Substitutions in an antibody Fv modelled against Veg

The target was Veg, a small protein from Bacillota, and the sequence used may be a single domain of it. The site took in its N-terminal helix and a neighbouring surface formed mainly by its C-terminal region.

Target sequence: MLEKNNLAKIRKNVEDCVGKKVILKANKGRKKTTIREGILEEAYPSLFVVRISNQFDSVRRVSYTYSDILTETVEVTICDDQERQTKIS

Starting Fv: VH: QITLKESGPTLVKPTQTLTLTCTFSGFSPGTVMYRDSWIRQPPGKALEWLASIAHSGRIRNNPSLKSRLTVTKDTSKNQVVLTMTNMDPVDTATYYCARELILIALVSFLAIWGQGTLVTVSS VL: DIQMTQSPSSLSTSVGDRVTITCRASQDISVELAWYQQKPGKAPKLLIYAASTLQSGVASRFSGSGSGTDFTFTISSLQPEDVATYFCQQDLLGPYTFGQGTKLEIK

The predicted pose of the binder on its target:
């Protein structure tokens, strides 16, 4: 199965970024996107979990498959807060 | 821009332990994640990947060398350290550190390499 | 481990000629292949990733193609500054593995 190897690379990259802040961009058609911000909480063999919170509510968890990334159903951008704070040092 | 510099001994005797340090200068793009790798090239031979350490701390090793390799990270000094035990003349090579960028979950590549350091193992 | 086999091992040709270098993977790696240029005494420079995507700042005469097991790197019109060793690398499965390299020279 040709897609199995692509999913393995996606899983490797997601695994290596567990604990990091992520931006989730869900693509619906040509111009519809939803943008969520969260922490990549855990990577499992077939799916990963992002923890989303706001200033008022308890934590909410969403999951995606690695196939969701491959098909561009969701785009995951990985952020590192430690890297952002270099201008002032 | 990030620059990488390998440092450590250039001559090691058989059975000794090699310690190499990769020092990073500058800073990464804000939203880009990375893995840092050690890669070597014996004279006249193909490059060989040794090990990597992700920003998260996850370590991956070449299985053929796993028992000989330790990779650590010193975030206070912006350094990644490779330790390789029981050196042998066949380990003579130019050793590189490199930063792999992870742009999105599917797209990653070894974007930035140090200049390399030649390590000779001989008695 | 995935073996990467390049051909030819060396190539001598003229300025302005089209250069073609091939890389074969021992098993299906999809498009997860990169091409590097290495000049003597210098660090490798990434030219192409994902088989065909040109890295930022790399001249448009460089291109790559292929998927699965068979990959091709092309210089459309060889320039004097392209004298170097070129090698491929897979980053899909197991330890990253590299081709042995193709030394490119000008007649």
């Amino acid at each position: 199965m040709l897609e199995k190897n692509n999913l393995a690379k996606i899983r490797k990259n997601v695994e290596d970024c567990v604990g990091k802040k992520v931006i989730l961009k869900a693509n619906k058609g040509r111009k519809k996107t939803t943008i969520r911000e969260g922490i990549l909480e855990e990577a499992y063999p077939s799916l990963f979990v992002v923890r989303i919170s706001n200033q008022f509510d308890s934590v909410r968890r969403v999951s995606y498959t690695y196939s969701d990334i491959l098909t561009e159903t969701v785009e995951v951008t990985i952020c590192d807060d430690q890297e952002r704070q270099t201008k002032i040092s | 821009q990030i620059t990488l510099k390998e440092s450590g001994p250039t001559l090691v005797k058989p059975t000794q332990t090699l310690t190499l340090t990769c020092t990073f200068s500058g800073f990464s793009p804000g939203t880009v994640m990375y893995r840092d790798s050690w890669i070597r090239q014996p004279p006249g031979k193909a490059l060989e990947w040794l090990a990597s350490i992700a920003h998260s701390g996850r370590i991956r090793n070449n299985p053929s060398l796993k028992s000989r390799l330790t990779v650590t990270k010193d975030t206070s000094k912006n350094q990644v350290v490779l330790t390789m035990t029981n050196m042998d003349p066949v380990d003579t090579a130019t050793y590189y550190c490199a930063r792999e960028l992870i742009l999105i979950a599917l797209v990653s590549f070894l974007a930035i390499w140090g200049q390399g350091t030649l390590v000779t193992v001989s008695s | 481990d995935i073996q990467m086999t390049q051909s030819p091992s060396s190539l001598s040709t003229s300025v302005g000629d089209r250069v073609t270098i091939t890389c074969r993977a021992s098993q299906d790696i999809s498009v997860e292949l990169a091409w590097y240029q290495q000049k003597p005494g210098k660090a490798p420079k990434l030219l192409i990733y994902a088989a065909s995507t040109l890295q930022s700042g790399v001249a448009s005469r460089f291109s790559g193609s292929g998927s699965g097991t068979d990959f091709t790197f092309t210089i459309s019109s060889l320039q004097p500054e392209d004298v170097a060793t070129y090698f491929c690398q897979q980053d899909l499965l197991g330890p990253y593995t590299f081709g042995q390299g193709t030394k490119l020279e000008i007649k």

Every binding outcome here, like every structure, came from a prediction rather than a measurement. Binder residues carry H: or L: for the heavy or light chain, target residues have no prefix, and numbering is sequential along each chain. Each trial was built on and compared with the reference, meaning the best design so far.

Trial 1 was H:H55→D + H:A105→N. In CDR-H2, H:H55 lay against K20 and hydrogen-bonded to it, while H:A105 in CDR-H3 touched I69 and made a backbone hydrogen bond to N13. Predicted affinity fell. The variant could not be placed reliably on the target, so there were no new contacts to show which substitution was responsible.

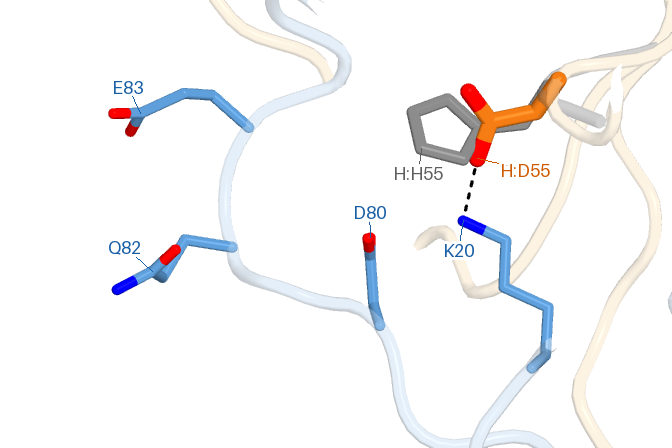
H:H55→D with K20, D80, Q82 and E83, showing the old side chain in gray, the new one in orange and target residues in blue. Here and below, any dashes link polar atoms that lie close in one sampled model; the text counts only contacts that most of the models share.

Trial 2, H:Y34→H + H:A105→N, paired the same alanine replacement with a change to a CDR-H1 tyrosine that hydrogen-bonded to E83. It was predicted to be harmful and gave no dependable pose. The shared asparagine became the suspect, perhaps being too large and polar beside I69, although it was never tested alone.

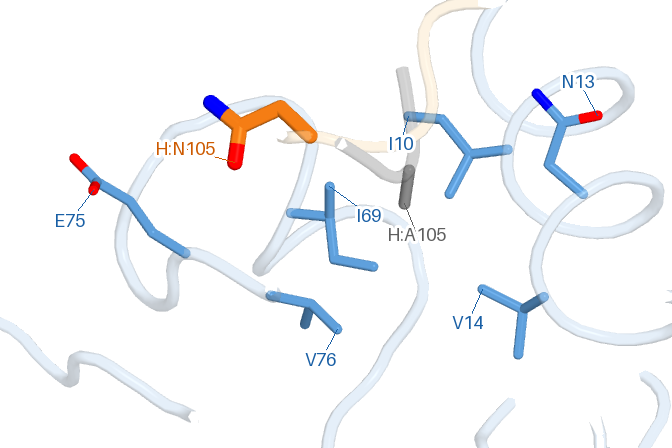
H:A105→N with target residues including I10, N13 and I69.

Trial 3 made the single substitution H:V32→I, at a CDR-H1 valine that grazed I78. It was predicted to be harmless, with no gain, and was not kept. The isoleucine found no lasting contact, so its extra carbon apparently had little to do in this pose. Elsewhere, H:A105 picked up I10.

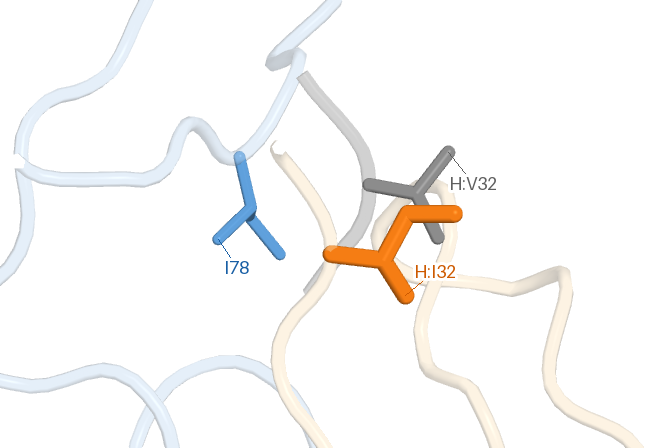
H:V32→I with the target's I78.

Trial 4 combined H:M33→Y + H:H55→D. The CDR-H1 methionine rested on C17, K20 and I78, and the histidine on K20. Predicted affinity held level, leaving the reference unchanged. The tyrosine contacted K20, I78 and C79 and hydrogen-bonded to the backbone of K21 and C79. The aspartate formed a salt bridge with K20, but H:R58 lost its bridge to D16, so gains and losses may have cancelled. This also pointed further toward H:A105→N as the problem in trial 1.

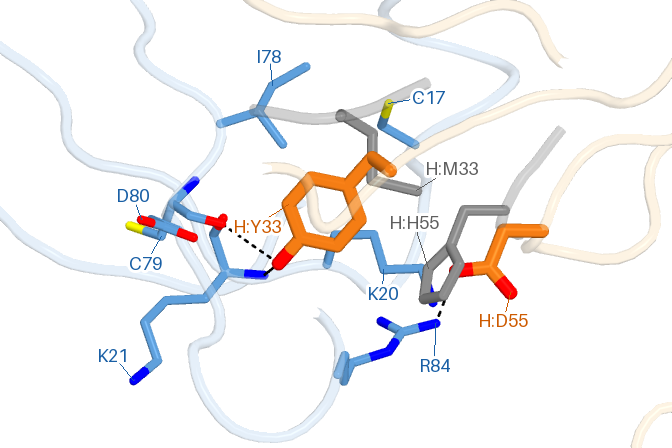
H:M33→Y + H:H55→D with target residues including C17, K20, K21, I78 and C79.

In trial 5, H:Y34→F + L:L92→R removed the hydroxyl from the tyrosine bonded to E83 and replaced a CDR-L3 leucine lying across N5, N6 and K9. The pair was predicted to be damaging. No trustworthy pose emerged, though repulsion between the arginine and K9 is one plausible cause.

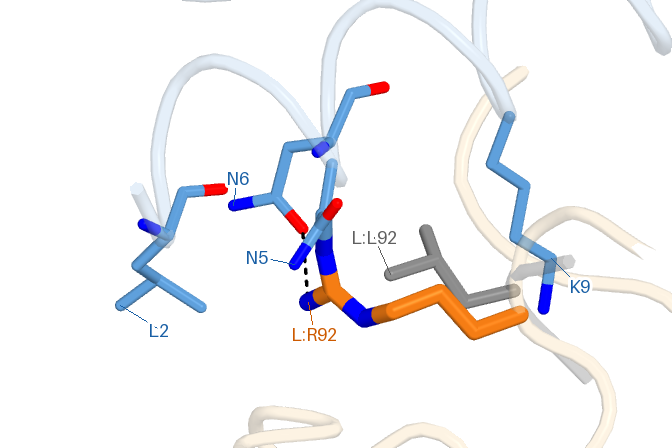
L:L92→R with the target's L2, N5, N6 and K9.

Trial 6 was H:A54→N + L:V31→D. The CDR-H2 alanine sat against D16, whereas the CDR-L1 valine had no consistent partner. Predicted affinity fell sharply, and the binding geometry was uncertain. Asparagine may have crowded D16, which held salt bridges to H:R35, H:R58 and H:R60, but an effect of the light-chain aspartate cannot be excluded.

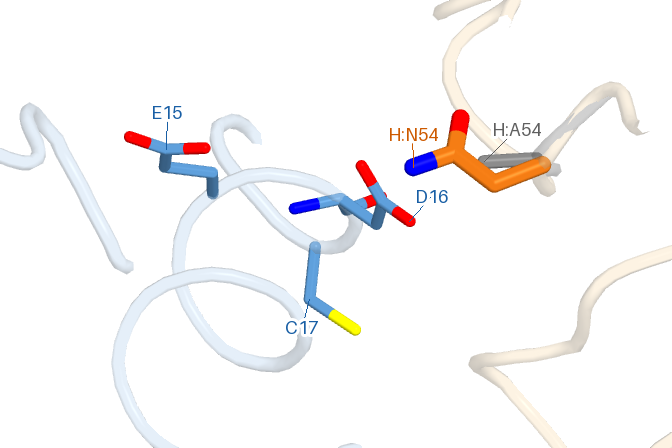
H:A54→N with E15, D16 and C17, the variant overlaid on the earlier design's pose.

Trial 7 changed two CDR-H1 aromatics, H:F27→Y + H:Y34→W, which had contacted T86 and E83 respectively. The pair was predicted to be tolerated and was not carried forward. H:Y27 touched both Q85 and T86, while H:W34 had no stable contact. The hydrogen bond to E83 therefore looked dispensable, making its loss a weaker explanation for trials 2 and 5.

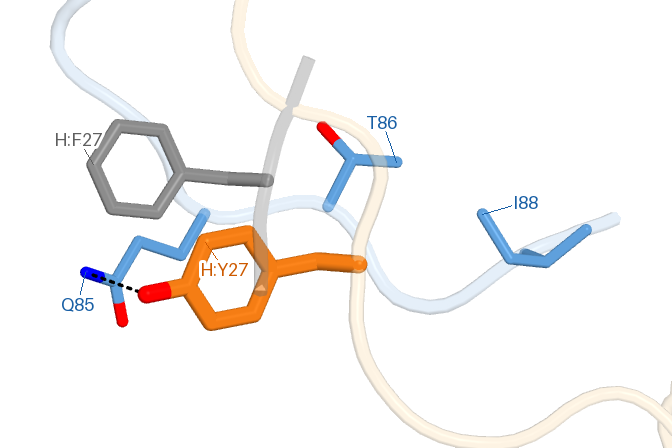
H:F27→Y with Q85, T86 and I88.

Trial 8, H:G30→L + L:D28→E, altered a CDR-H1 glycine that brushed C79 and D80 and a CDR-L1 aspartate that brushed the target's L2 and N5. Predicted affinity stayed about the same, and the reference stood. The leucine only skimmed D80 and R84, and the glutamate kept the same faint contacts, so both probably remained too peripheral to matter.

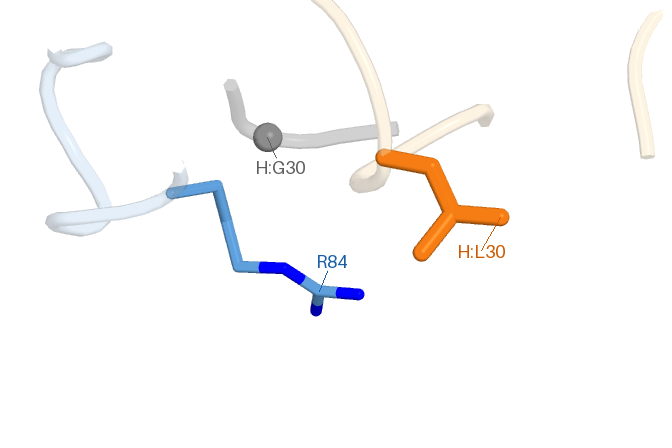
H:G30→L with R84, the old binder overlaid on the new pose.

Trial 9 tried H:S108→R + L:D28→N, replacing a CDR-H3 serine that hydrogen-bonded to N13 along with that same peripheral aspartate. Predicted affinity dropped, with no reliable structure to inspect. A long cationic side chain might fit poorly near K9 and K12, though the two substitutions were not separated.

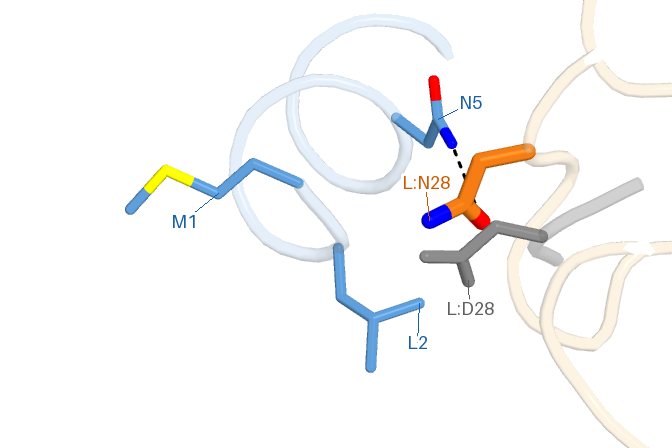
L:D28→N with the target's M1, L2 and N5.

Trial 10 was H:M33→G + H:S108→D, at the methionine covering C17, K20 and I78 and the serine bonded to N13. It was predicted to be harmless but no better, and was set aside. The pose shifted, and the glycine made no sustained contact. H:D108 formed a salt bridge with K9, and L:D91 gained one with K12. These charge pairs may have offset the lost packing, which would fit a basic patch that accepts acid more readily than arginine.

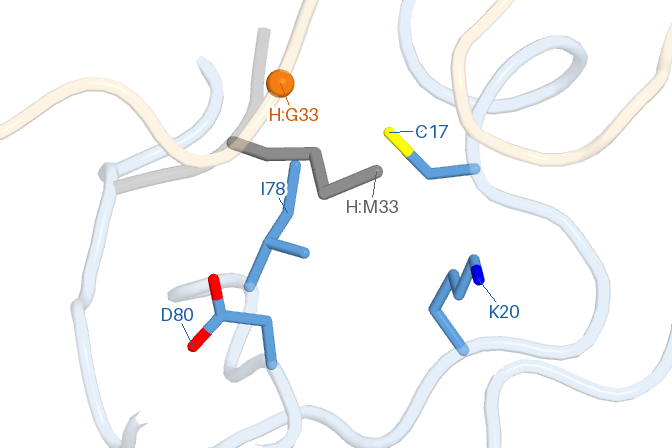
H:M33→G with C17, K20, I78 and D80.

Trial 11 made L:E32→S alone, at a CDR-L1 glutamate that lay against K9 in a salt bridge. Predicted affinity rose, and this variant became the reference. The serine hydrogen-bonded to K9, L:S30 reached the target's L2 and H:A105 reached I10, although H:R58 lost its bridge to D16. K9 already had an acidic partner in L:D91, so the glutamate may have added little for the cost of shedding its water. Replacing it may also have let the loop settle against the helix.

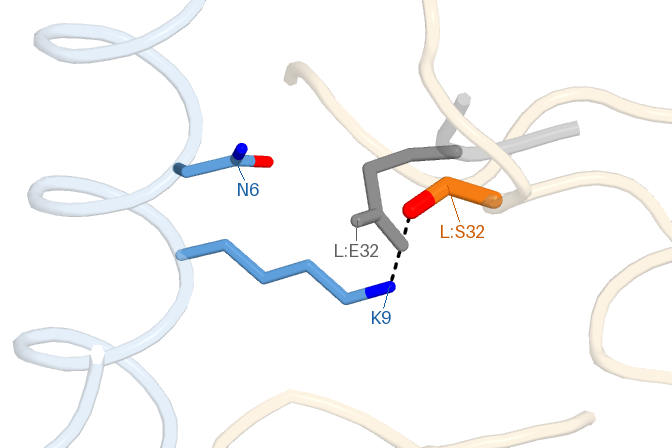
L:E32→S with N6 and K9.

Trial 12 introduced H:G26→Y + H:L106→Y. The CDR-H1 glycine only just reached I88 and S89, while the CDR-H3 leucine nestled against N6 and I10 and made a backbone hydrogen bond to K9. The pair was predicted to be severely damaging and yielded no credible pose. Tyrosine might be too bulky against the helix, or CDR-H1 might need glycine's backbone freedom.

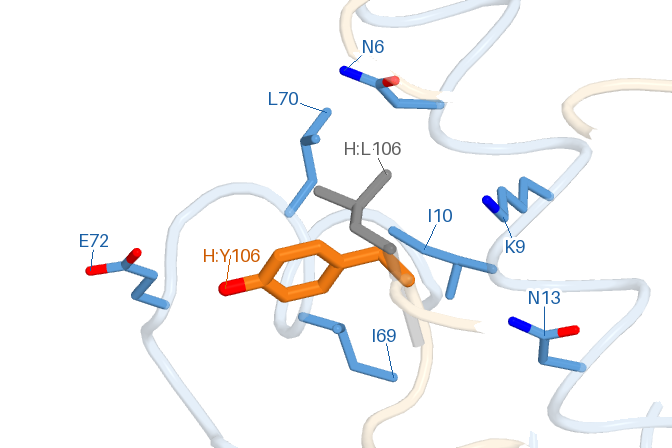
H:L106→Y with target residues including N6, K9, I10 and L70.

In trial 13, H:R60→K + H:S108→R replaced a CDR-H2 arginine that leaned on K12 and bridged to E15 and D16, plus a serine now only grazing K9 and N13. Predicted affinity fell steeply, and the complex could not be modelled with confidence. Lysine keeps the charge but lacks the broad guanidinium group suited to engaging adjacent acids. That loss may have compounded a penalty from H:R108, also present in trial 9.

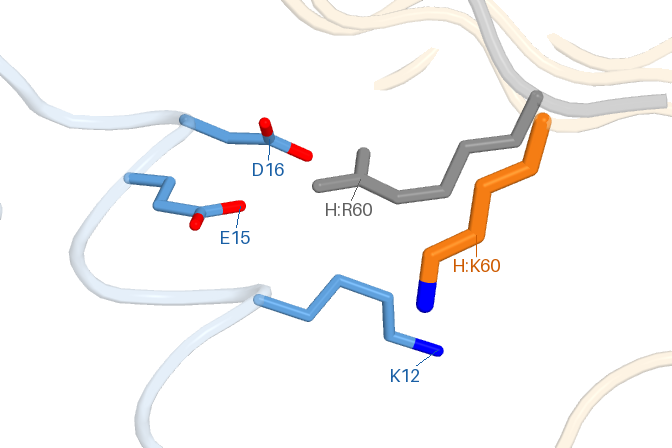
H:R60→K with K12, E15 and D16, the variant overlaid on the earlier design's pose.

Trial 14, H:L106→P + L:Q27→I, changed the leucine on N6 and I10 and a CDR-L1 glutamine in light contact with N5. It was predicted to be harmful. Proline kept the backbone bond to K9 and touched K9 and I10, but not N6, and the isoleucine had no regular partner. H:A105 also lost I69 and L:L93 lost N5. Poorer packing may have outweighed new hydrogen bonds elsewhere, to D16 and K12.

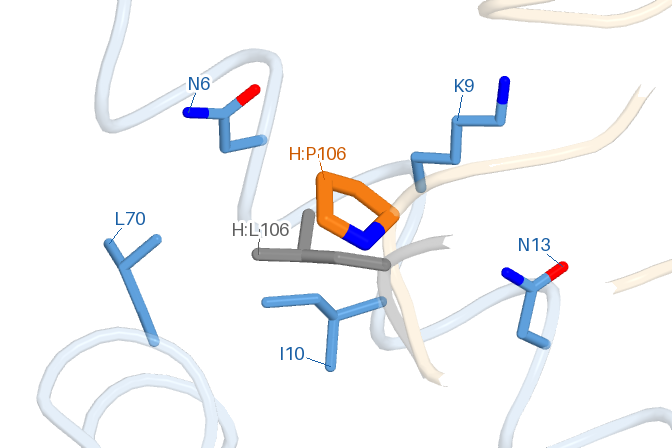
H:L106→P with N6, K9, I10, N13 and L70.

Trial 15 was H:V32→I + H:S56→T. In the reference, the valine made only glancing contact with K20 and D81, as did the CDR-H2 serine with E15. The pair was predicted to be advantageous and joined L:E32→S in the reference. In a shifted pose, H:I32 packed against I78, C79, D80, R84 and T86. H:T56 contacted D16, C17 and K20 and hydrogen-bonded to the backbone of D16. The same isoleucine had made no difference in trial 3, so its fit here probably depended on the threonine, the earlier light-chain change, or both.

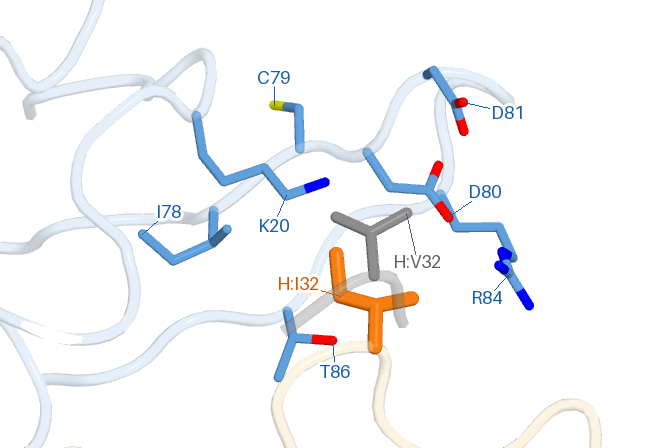
H:V32→I with target residues including I78, C79, D80, R84 and T86.

Trial 16 tested H:M33→V + H:I104→T. The methionine now lay on C17, I78, T86 and I88, and the CDR-H3 isoleucine on I88. Predicted affinity rose, and both substitutions were kept. Valine retained C17, I78 and T86, while threonine only brushed N13 and I88. H:I32 gained contact with Q85 and a backbone hydrogen bond to T86, and H:L106 recovered a backbone bond to K9 lost in trial 15. Smaller side chains may have let the loops seat more closely, but neither can be credited alone.

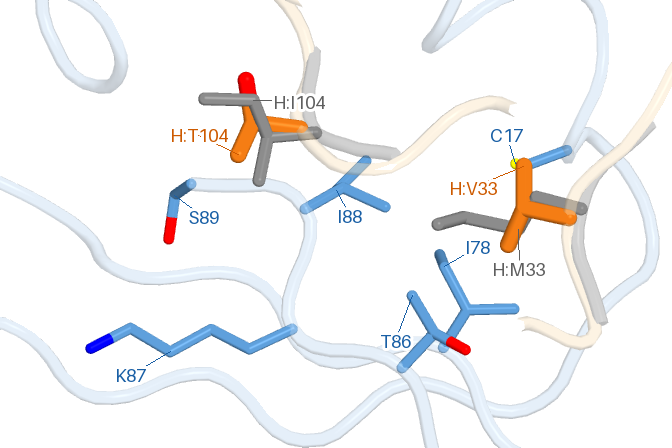
H:M33→V + H:I104→T with target residues including C17, I78, T86 and I88.

Trial 17 combined H:L106→N + L:S32→Y, at the leucine against N6 and I10 and the serine bonded to K9. The pair was predicted to be tolerated, without improving on the reference. Asparagine touched K9 and I10 but lost the backbone bond, while tyrosine spread over N5, N6 and K9 and hydrogen-bonded to N6. The ring may have made up for what the leucine had supplied.

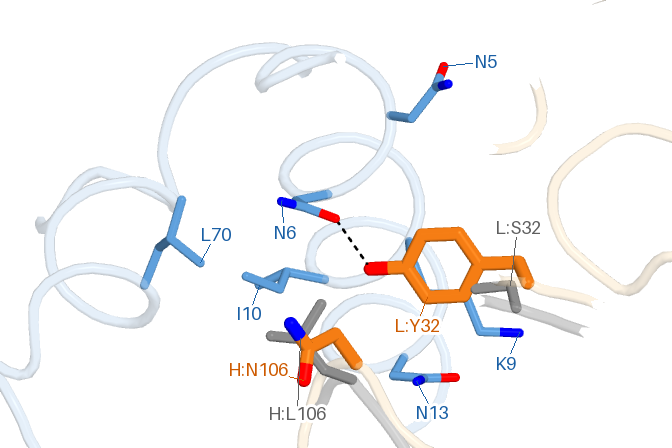
H:L106→N + L:S32→Y with target residues including N5, N6, K9 and I10.

The best design overall was that of trial 16, carrying L:E32→S + H:V32→I + H:S56→T + H:M33→V + H:I104→T. Its predicted affinity was far above that of the start, and its interface was modelled with confidence.

Final Fv: VH: QITLKESGPTLVKPTQTLTLTCTFSGFSPGTIVYRDSWIRQPPGKALEWLASIAHTGRIRNNPSLKSRLTVTKDTSKNQVVLTMTNMDPVDTATYYCARELILTALVSFLAIWGQGTLVTVSS VL: DIQMTQSPSSLSTSVGDRVTITCRASQDISVSLAWYQQKPGKAPKLLIYAASTLQSGVASRFSGSGSGTDFTFTISSLQPEDVATYFCQQDLLGPYTFGQGTKLEIK

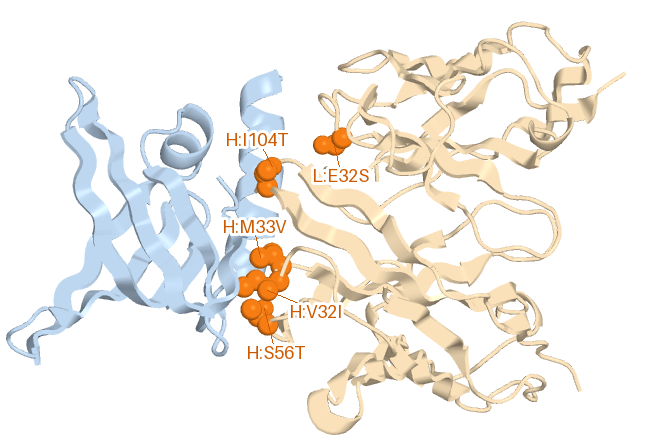
The whole final complex, with the target pale blue, the binder pale orange and side chains that differ from the start as orange spheres.

Overall, the predictions favored a binder that matched the charges along Veg's N-terminal helix. The acidic E15 and D16 took arginines at H:58 and H:60, with H:R35 also bridging to D16 and the compact H:A54 and H:T56 alongside. K9 took an aspartate at L:91 and a neutral hydrogen-bonding residue at L:32. Aliphatic side chains at H:102, H:105, H:106 and L:92 covered the helix from N5 to N13, while L:D28 and L:S30 hydrogen-bonded near its start. On the strand surface around I78 and T86, the favored arrangement was branched hydrophobic residues at H:32 and H:33, in combination with threonines at H:56 and H:104.

What to avoid is less certain, because every predicted loss came from a pair of substitutions. The likeliest liabilities were asparagine in place of the alanines at H:54 and H:105, arginine near the target's lysines at H:108 or L:92, lysine in place of H:R60, and tyrosine or proline at H:106.